# Designing an antibody against nucleoid-associated protein J4F46_00670

A methionine sits at the heart of this site on nucleoid-associated protein J4F46_00670, in a largely helical surface that mixes hydrophobic and acidic side chains. The binder is an antibody Fv with a heavy chain (HC) and a light chain (LC). All structures and outcomes here come from computation, not experiment.

Target sequence: MNRQKRRQAKRQQGKQQSQSQAQAHQPLAMLQKVQEELESLTVEGSAGGGVVKVVITGKQTVESVEIAPEAIEDLEMLQDLITAAVNDGLTKSQELASEKIGALTGGMNIPGLT

Starting design: VH: DVQLQESGPGLVKPSQSLSLTCSVTGYSVSDLAYWNWIRQFPGNKLEWMGYIRFAGRTKYNPSLKNRVSITRDTSKNQFFLKLNSVTAEDTARYYCTRTFLPKRYWGQGTLVTVSA VL: DIVMTQSQKFMSTSVGDRVSITCKASQNLKIIVAWYQQKPGQSPKLLIYSTSKRHTGVPDRFTGSGSGTDFTLTINNMKSEDLADYFCQQSSSGPFTFGAGTKLELK

Predicted starting complex, target first:
Amino acid sequence: MNRQKRRQAKRQQGKQQSQSQAQAHQPLAMLQKVQEELESLTVEGSAGGGVVKVVITGKQTVESVEIAPEAIEDLEMLQDLITAAVNDGLTKSQELASEKIGALTGGMNIPGLT
Amino acid sequence: DVQLQESGPGLVKPSQSLSLTCSVTGYSVSDLAYWNWIRQFPGNKLEWMGYIRFAGRTKYNPSLKNRVSITRDTSKNQFFLKLNSVTAEDTARYYCTRTFLPKRYWGQGTLVTVSA
Amino acid sequence: DIVMTQSQKFMSTSVGDRVSITCKASQNLKIIVAWYQQKPGQSPKLLIYSTSKRHTGVPDRFTGSGSGTDFTLTINNMKSEDLADYFCQQSSSGPFTFGAGTKLELK
Repeated sequence: MNRQKRRQAKRQQGKQQSQSQAQAHQPLAMLQKVQEELESLTVEGSAGGGVVKVVITGKQTVESVEIAPEAIEDLEMLQDLITAAVNDGLTKSQELASEKIGALTGGMNIPGLT
Repeated sequence: DVQLQESGPGLVKPSQSLSLTCSVTGYSVSDLAYWNWIRQFPGNKLEWMGYIRFAGRTKYNPSLKNRVSITRDTSKNQFFLKLNSVTAEDTARYYCTRTFLPKRYWGQGTLVTVSA
Repeated sequence: DIVMTQSQKFMSTSVGDRVSITCKASQNLKIIVAWYQQKPGQSPKLLIYSTSKRHTGVPDRFTGSGSGTDFTLTINNMKSEDLADYFCQQSSSGPFTFGAGTKLELK
């Protein structure tokens, strides 16, 4: 009787340790999935009423740029439009990442995570 | 629709400064555009004086660069012309304009006379 | 500075005529020209931008052409409402200089 009780206690202790290790991995695995999701999520930055549009990932990588043909004729204006569109997209990308990570952390601010 | 309206003194004495205001509706003066001052002399000759554009950058007609400055006030949605050391040869109708790619919007113009 | 020269100050014409107004740039660079119409007491109105593109609402009887240093505004089937001053402007980069203008008059 005492030996069977010790065997059952040892098996339950082993299961609790396994479940504790799995529970410790769940927050890290979810964060890794959010980081991977951000690589595929996109936002659109724009300027000049859509004369320049940029597609930027949640990891702040520029994916594509679209320029209306009429903007090509004025280099100074085009430079201003590109600058504004990229900055608009970068701001939206930062907001997307903060929202996704904030939802995971329950709204806690974790410096350096974003 | 975009509207531009020039305002300021119609008479300026020689050697003084000419100061004009352009009040803008329909767009912000901080929007991506050229915000120009253009004047038309007696006899209909047109002269581009300069612009202010995105991030406050300016460019001036080299014939005027030592006398002209263009500024803006984004809170009032206005931009301004200052022309120093005026003479009778600066008597003209002064226009403020917006240029954005193919679009050109002109104010009505305001007549400025330089006379003692 | 790029000087824009409109060699004819006045042009006499009749209703129904084909009228050609010329503008010459002082430098042989990649110049883009705008054309403006101005009637008495009015601000200049854009007709043509980027040398050959009509502004919104401009009738198709107005055409712009040219390259290098030589640019032309053509009015096909001239109408009485087309009697005005016409200005070319270099619109590639500042300073955005103007031609002196051409006044279109009836014969």

Numbering runs sequentially along each chain and follows no antibody scheme. Binder residues are marked HC or LC, and unmarked residues belong to the target. Each step modifies the current lead, initially the starting design, and is compared with it.

## Step 1

Problem: Tyrosines replace HC Arg57, which has no steady contact, and HC Phe100, which rests on Gly48, Met77 and Leu81. Glycine replaces LC Ser50, a hydrogen-bond partner of Glu73. Is complex formation predicted to be favoured or disfavoured?

Solution: Disfavoured, so the lead stays. No reliable pose emerges. Burying a hydroxyl among hydrophobic groups or losing the serine's bond could be costly, but the mutations cannot be separated.

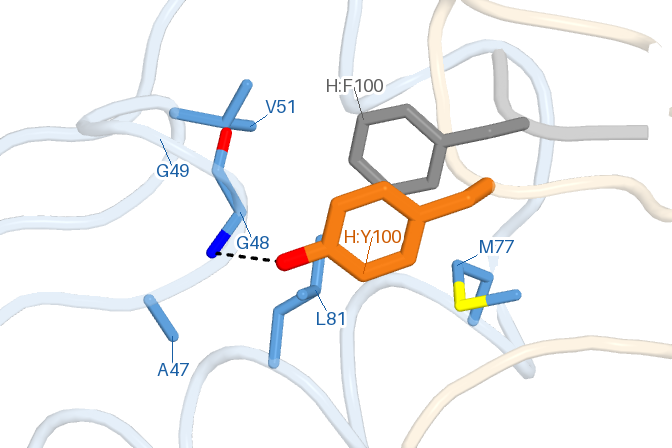
Tyrosine in place of HC Phe100 near Gly48, Met77 and Leu81, with the old side chain gray, the new one orange and target residues blue. Only one of the repeated predictions is pictured each time, with dashes for its possible hydrogen bonds; only those that persist from model to model count as bonds in the text.

## Step 2

Problem: HC Phe100, in CDR-H3, covers Gly48, Met77 and Leu81. Is any binding benefit predicted from arginine in its place?

Solution: None. It is a predicted liability and is dropped. The binder cannot be placed confidently, probably because a charged group suits this nonpolar patch poorly, however acidic the surroundings.

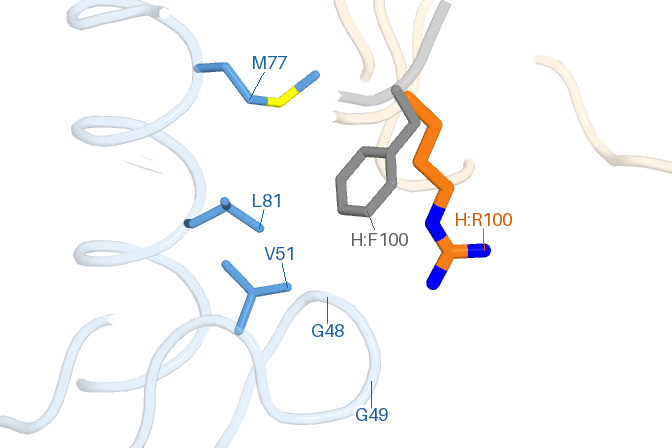
Arginine in place of HC Phe100, with Gly48, Val51, Met77 and Leu81.

## Step 3

Problem: HC Leu32, in CDR-H1, lies against Asp80, Leu81 and Ala84. What verdict would you give phenylalanine in its place?

Solution: Neutral; predicted binding is about flat, and leucine stays. The ring keeps those contacts and adds Ala47, suggesting room for bulk but little reward for it.

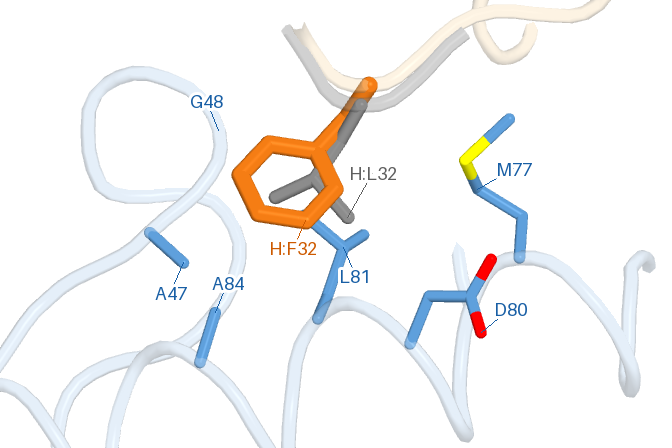
Phenylalanine in place of HC Leu32, with Ala47, Asp80, Leu81 and Ala84.

## Step 4

Problem: Arginine replaces HC Phe54, which packs against Asp80 and Ala84. Tyrosine replaces HC Leu101, which touches Val51, Ala71 and Met77. Another arginine replaces LC Ser50, beside Glu73. Is the binder expected to stick better?

Solution: No, predicted binding worsens, and the lead stands. The pose is uncertain. Tyrosine may crowd the leucine's niche, though either arginine could also be responsible.

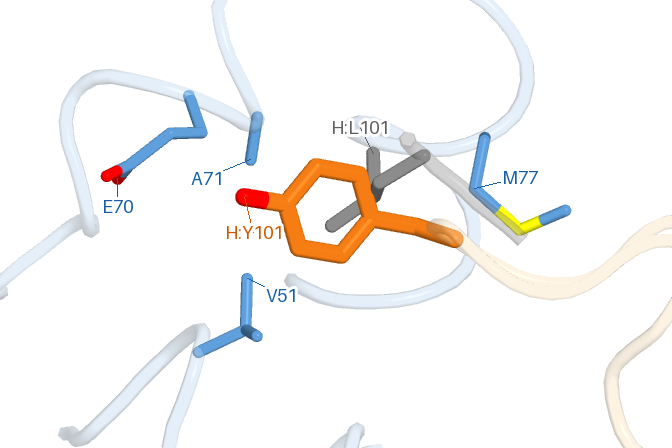
Tyrosine in place of HC Leu101, with Val51, Glu70, Ala71 and Met77.

## Step 5

Problem: Glycine replaces HC Arg53, which forms a salt bridge with Asp80. Arginine replaces HC Phe54, over Asp80 and Ala84, and isoleucine replaces LC Ser50, bonded to Glu73. Do these mutations favour or disfavour the modelled complex?

Solution: They disfavour it and are discarded. No dependable pose is found. Two side chains that pair with acids disappear together, and an arginine one position along apparently does not compensate.

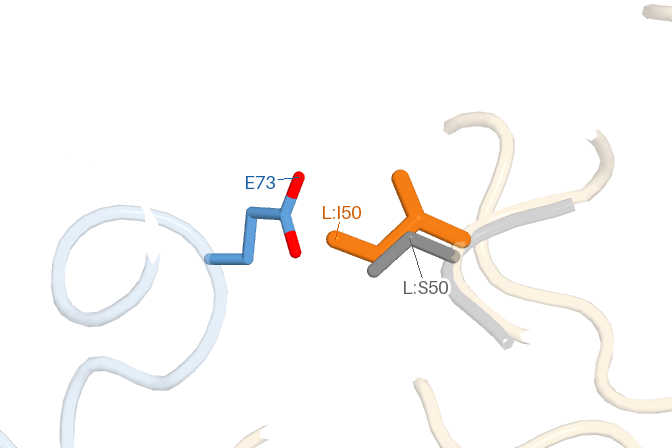
Isoleucine in place of LC Ser50 beside Glu73, laid onto the earlier design's pose.

## Step 6

Problem: HC Phe54 contacts Asp80 and Ala84, while HC Phe100 contacts Gly48, Met77 and Leu81. Is any binding benefit expected from lysine at the first and isoleucine at the second?

Solution: None; the pair is a predicted liability, so both phenylalanines stay. The binder's placement is unresolved. Isoleucine may lack the flat ring this patch seems to suit, but the lysine confounds that reading.

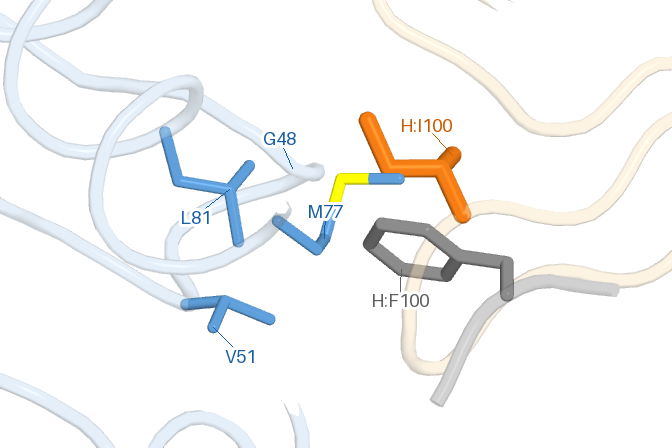
Isoleucine in place of HC Phe100, with Gly48, Val51, Met77 and Leu81.

## Step 7

Problem: Methionine replaces HC Leu32, which touches Asp80, Leu81 and Ala84. Serine replaces the non-contacting HC Arg57, and tyrosine replaces HC Phe100, over Gly48, Met77 and Leu81. What is your verdict?

Solution: Unfavourable; predicted binding goes down, and the lead is unchanged. No trustworthy pose results. Every variant lacking HC Phe100 has fared worse, which casts suspicion on the tyrosine without isolating it.

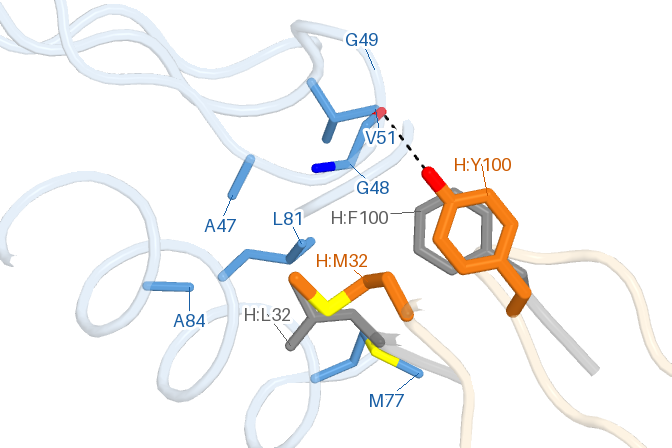
Methionine in place of HC Leu32 and tyrosine in place of HC Phe100, with Gly48, Met77, Leu81 and Ala84.

## Step 8

Problem: HC Phe54, in CDR-H2, leans on Asp80 and Ala84. Does proline in its place make the modelled binder stick better?

Solution: No, predicted binding stays roughly where it was, and phenylalanine is retained. Proline makes no steady contact, but HC Arg53 gains a hydrogen bond to the Glu76 backbone. The ring seems dispensable, perhaps because that bond offsets its loss.

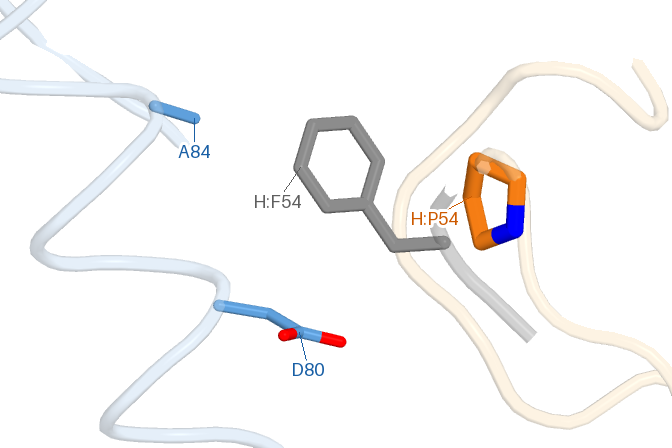
Proline in place of HC Phe54, with Asp80 and Ala84.

## Step 9

Problem: HC Arg53 both packs against Asp80 and pairs with its charge. Is complex formation predicted to be favoured or disfavoured by isoleucine in its place?

Solution: Disfavoured, so arginine stays. The model settles on no convincing pose. Isoleucine cannot neutralise a carboxylate, and this single mutation suggests that the salt bridge is an anchor.

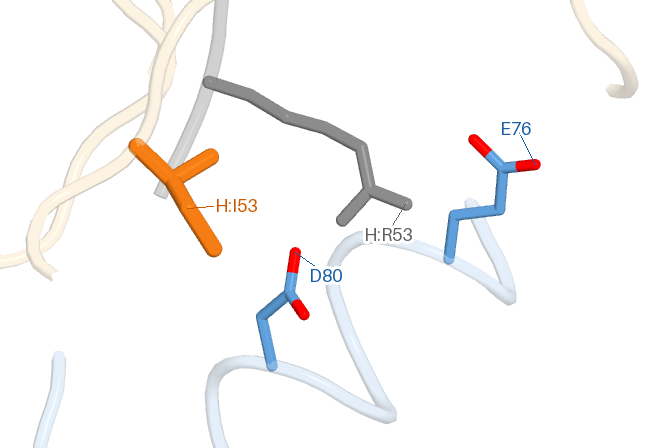
Isoleucine in place of HC Arg53, with Glu76 and Asp80.

## Step 10

Problem: Neither HC Ala55 nor HC Arg57, both in CDR-H2, steadily touches the target. Is there any binding benefit from leucine at the first and lysine at the second?

Solution: Yes, a predicted benefit, and this becomes the current lead. Leucine just grazes Thr83, while lysine makes no steady contact. So little contact hardly explains the gain, and neither mutation can claim it alone.

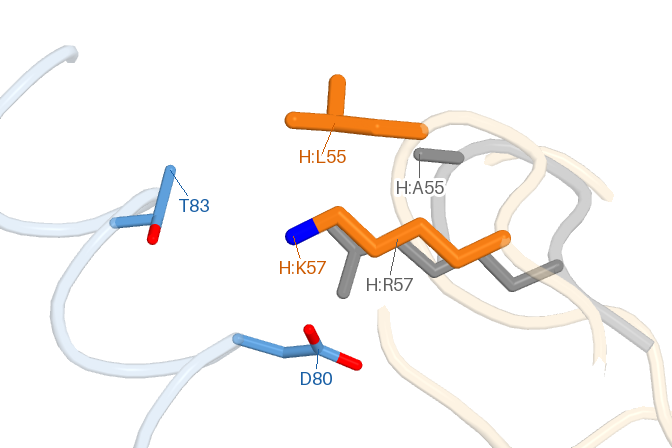
Leucine in place of HC Ala55 and lysine in place of HC Arg57, with Asp80 and Thr83.

## Step 11

Problem: LC Val33, in CDR-L1, has no steady target contact. What verdict would you give leucine in its place?

Solution: Neutral; computed binding is essentially flat, and valine stays. Leucine also makes no lasting contact, so this conservative change probably goes unfelt at the interface.

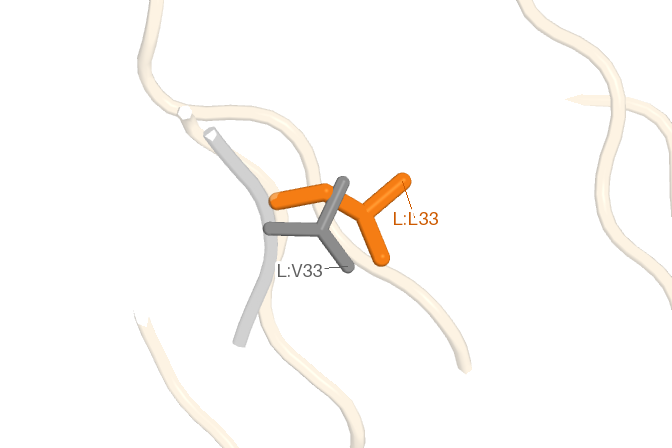
Leucine in place of LC Val33, with no target residue close enough to draw.

## Step 12

Problem: In the current lead, HC Tyr34 packs against Asp74, Glu76 and Met77, and hydrogen-bonds to Asp74 and the Met77 backbone. Arginine replaces it, isoleucine replaces HC Arg53 at Asp80, and lysine replaces LC Ser50 at Glu73. Does the binder stick better?

Solution: No, predicted binding is far worse, and the lead holds. No credible pose remains. The isoleucine is already harmful alone, and losing tyrosine's combination of packing and hydrogen bonding plausibly deepens the damage.

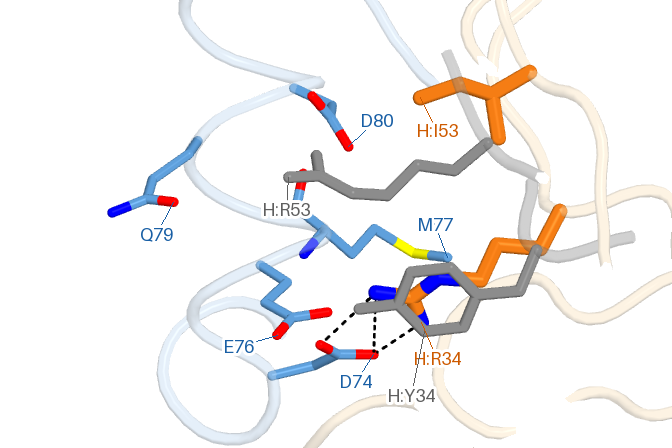
Arginine in place of HC Tyr34 and isoleucine in place of HC Arg53, with Asp74, Glu76, Met77 and Asp80.

## Step 13

Problem: Glutamine replaces HC Leu32, against Asp80, Leu81 and Ala84. Glycine replaces the non-contacting HC Pro102, and lysine replaces LC Gly94, which only brushes Glu76. Is the modelled complex favoured or disfavoured?

Solution: Favoured, and all three mutations enter the current lead. Glutamine keeps the leucine's partners, and glycine makes no steady contact. LC Lys94, in CDR-L3, forms a salt bridge with Glu76, as now does HC Arg53, which also packs against it. HC Tyr34 loses its packing on Glu76, while HC Leu101 regains Ala71. Better charge pairing is a likely reason, though no mutation is tested alone.

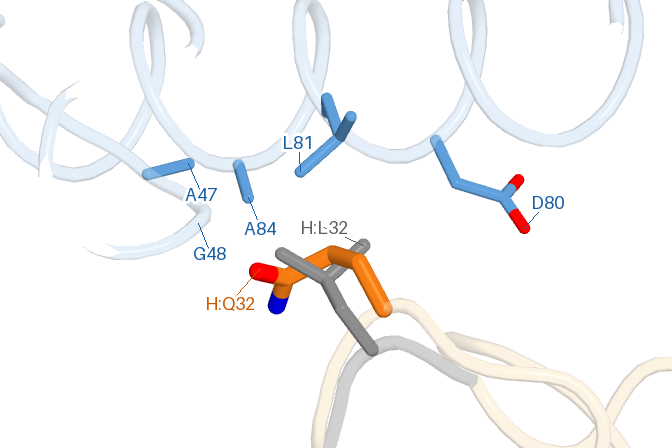
Glutamine in place of HC Leu32, with Asp80, Leu81 and Ala84.

## Step 14

Problem: HC Tyr51 hydrogen-bonds to Glu76. Is any binding benefit predicted from valine in its place?

Solution: No real benefit or harm is predicted, and tyrosine stays. Valine loses touch with the target, and the salt bridge from HC Lys59 to Glu76 also goes. Perhaps HC Arg53 and LC Lys94 already satisfy that acid.

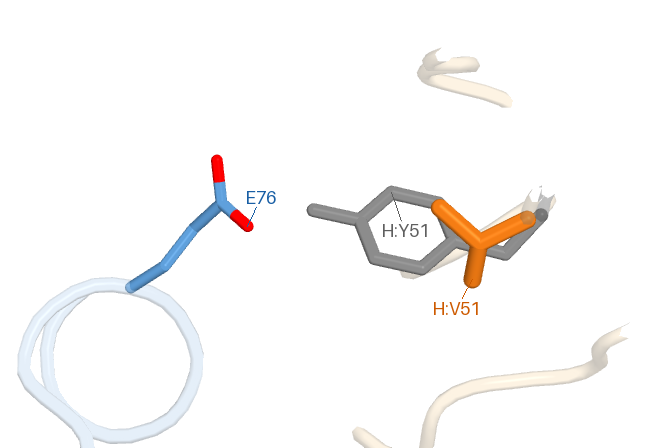
Valine in place of HC Tyr51, with Glu76.

## Step 15

Problem: HC Gln32 lies against Asp80, Leu81 and Ala84. What verdict would you give valine in its place?

Solution: Favourable; predicted binding goes up, and valine joins the lead. It keeps Asp80 and Leu81 but gives up Ala84, so added contact does not explain the gain. A compact nonpolar group may sit more comfortably beside Leu81 than an amide does.

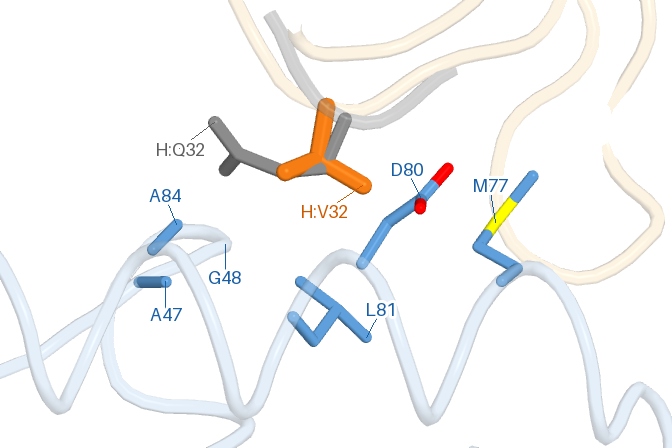
Valine in place of HC Gln32, with Asp80, Leu81 and Ala84.

## What this target wants

The best design comes from step 15 and carries HC Val32, HC Leu55, HC Lys57, HC Gly102 and LC Lys94. It is predicted to bind far better than the start, with a confidently modelled interface.

Final design: VH: DVQLQESGPGLVKPSQSLSLTCSVTGYSVSDVAYWNWIRQFPGNKLEWMGYIRFLGKTKYNPSLKNRVSITRDTSKNQFFLKLNSVTAEDTARYYCTRTFLGKRYWGQGTLVTVSA VL: DIVMTQSQKFMSTSVGDRVSITCKASQNLKIIVAWYQQKPGQSPKLLIYSTSKRHTGVPDRFTGSGSGTDFTLTINNMKSEDLADYFCQQSSSKPFTFGAGTKLELK

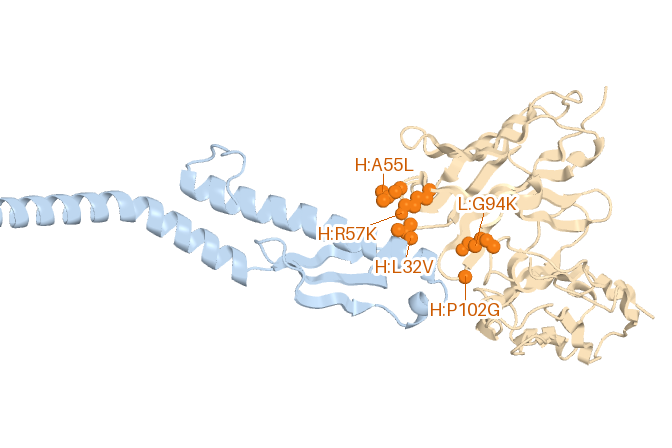
The whole final complex, with the target pale blue, the binder pale orange and side chains that differ from the start as orange spheres.

The predictions favour nonpolar cover around Met77, with the aromatic HC Phe100 over Gly48 and Leu81, and the aliphatic HC Leu101 against Val51 and Ala71. HC Tyr34 adds packing and hydrogen bonds at Asp74 and Met77. HC position 32 accepts varied side chains, with valine preferred to glutamine.

Around that centre, they favour well-placed partners for the acids: HC Arg53 for Asp80 and Glu76, LC Lys94 for Glu76, and the small hydroxyl of LC Ser50 for Glu73. HC Tyr51, HC Lys59 and HC Phe54 make contacts that appear more expendable.

The clearest things to avoid are arginine in place of HC Phe100 and isoleucine in place of HC Arg53. Positive charge at HC 34, HC 54 or LC 50 also accompanies poorer predictions, though only in combinations, so acidity nearby is not reason enough to add a basic residue.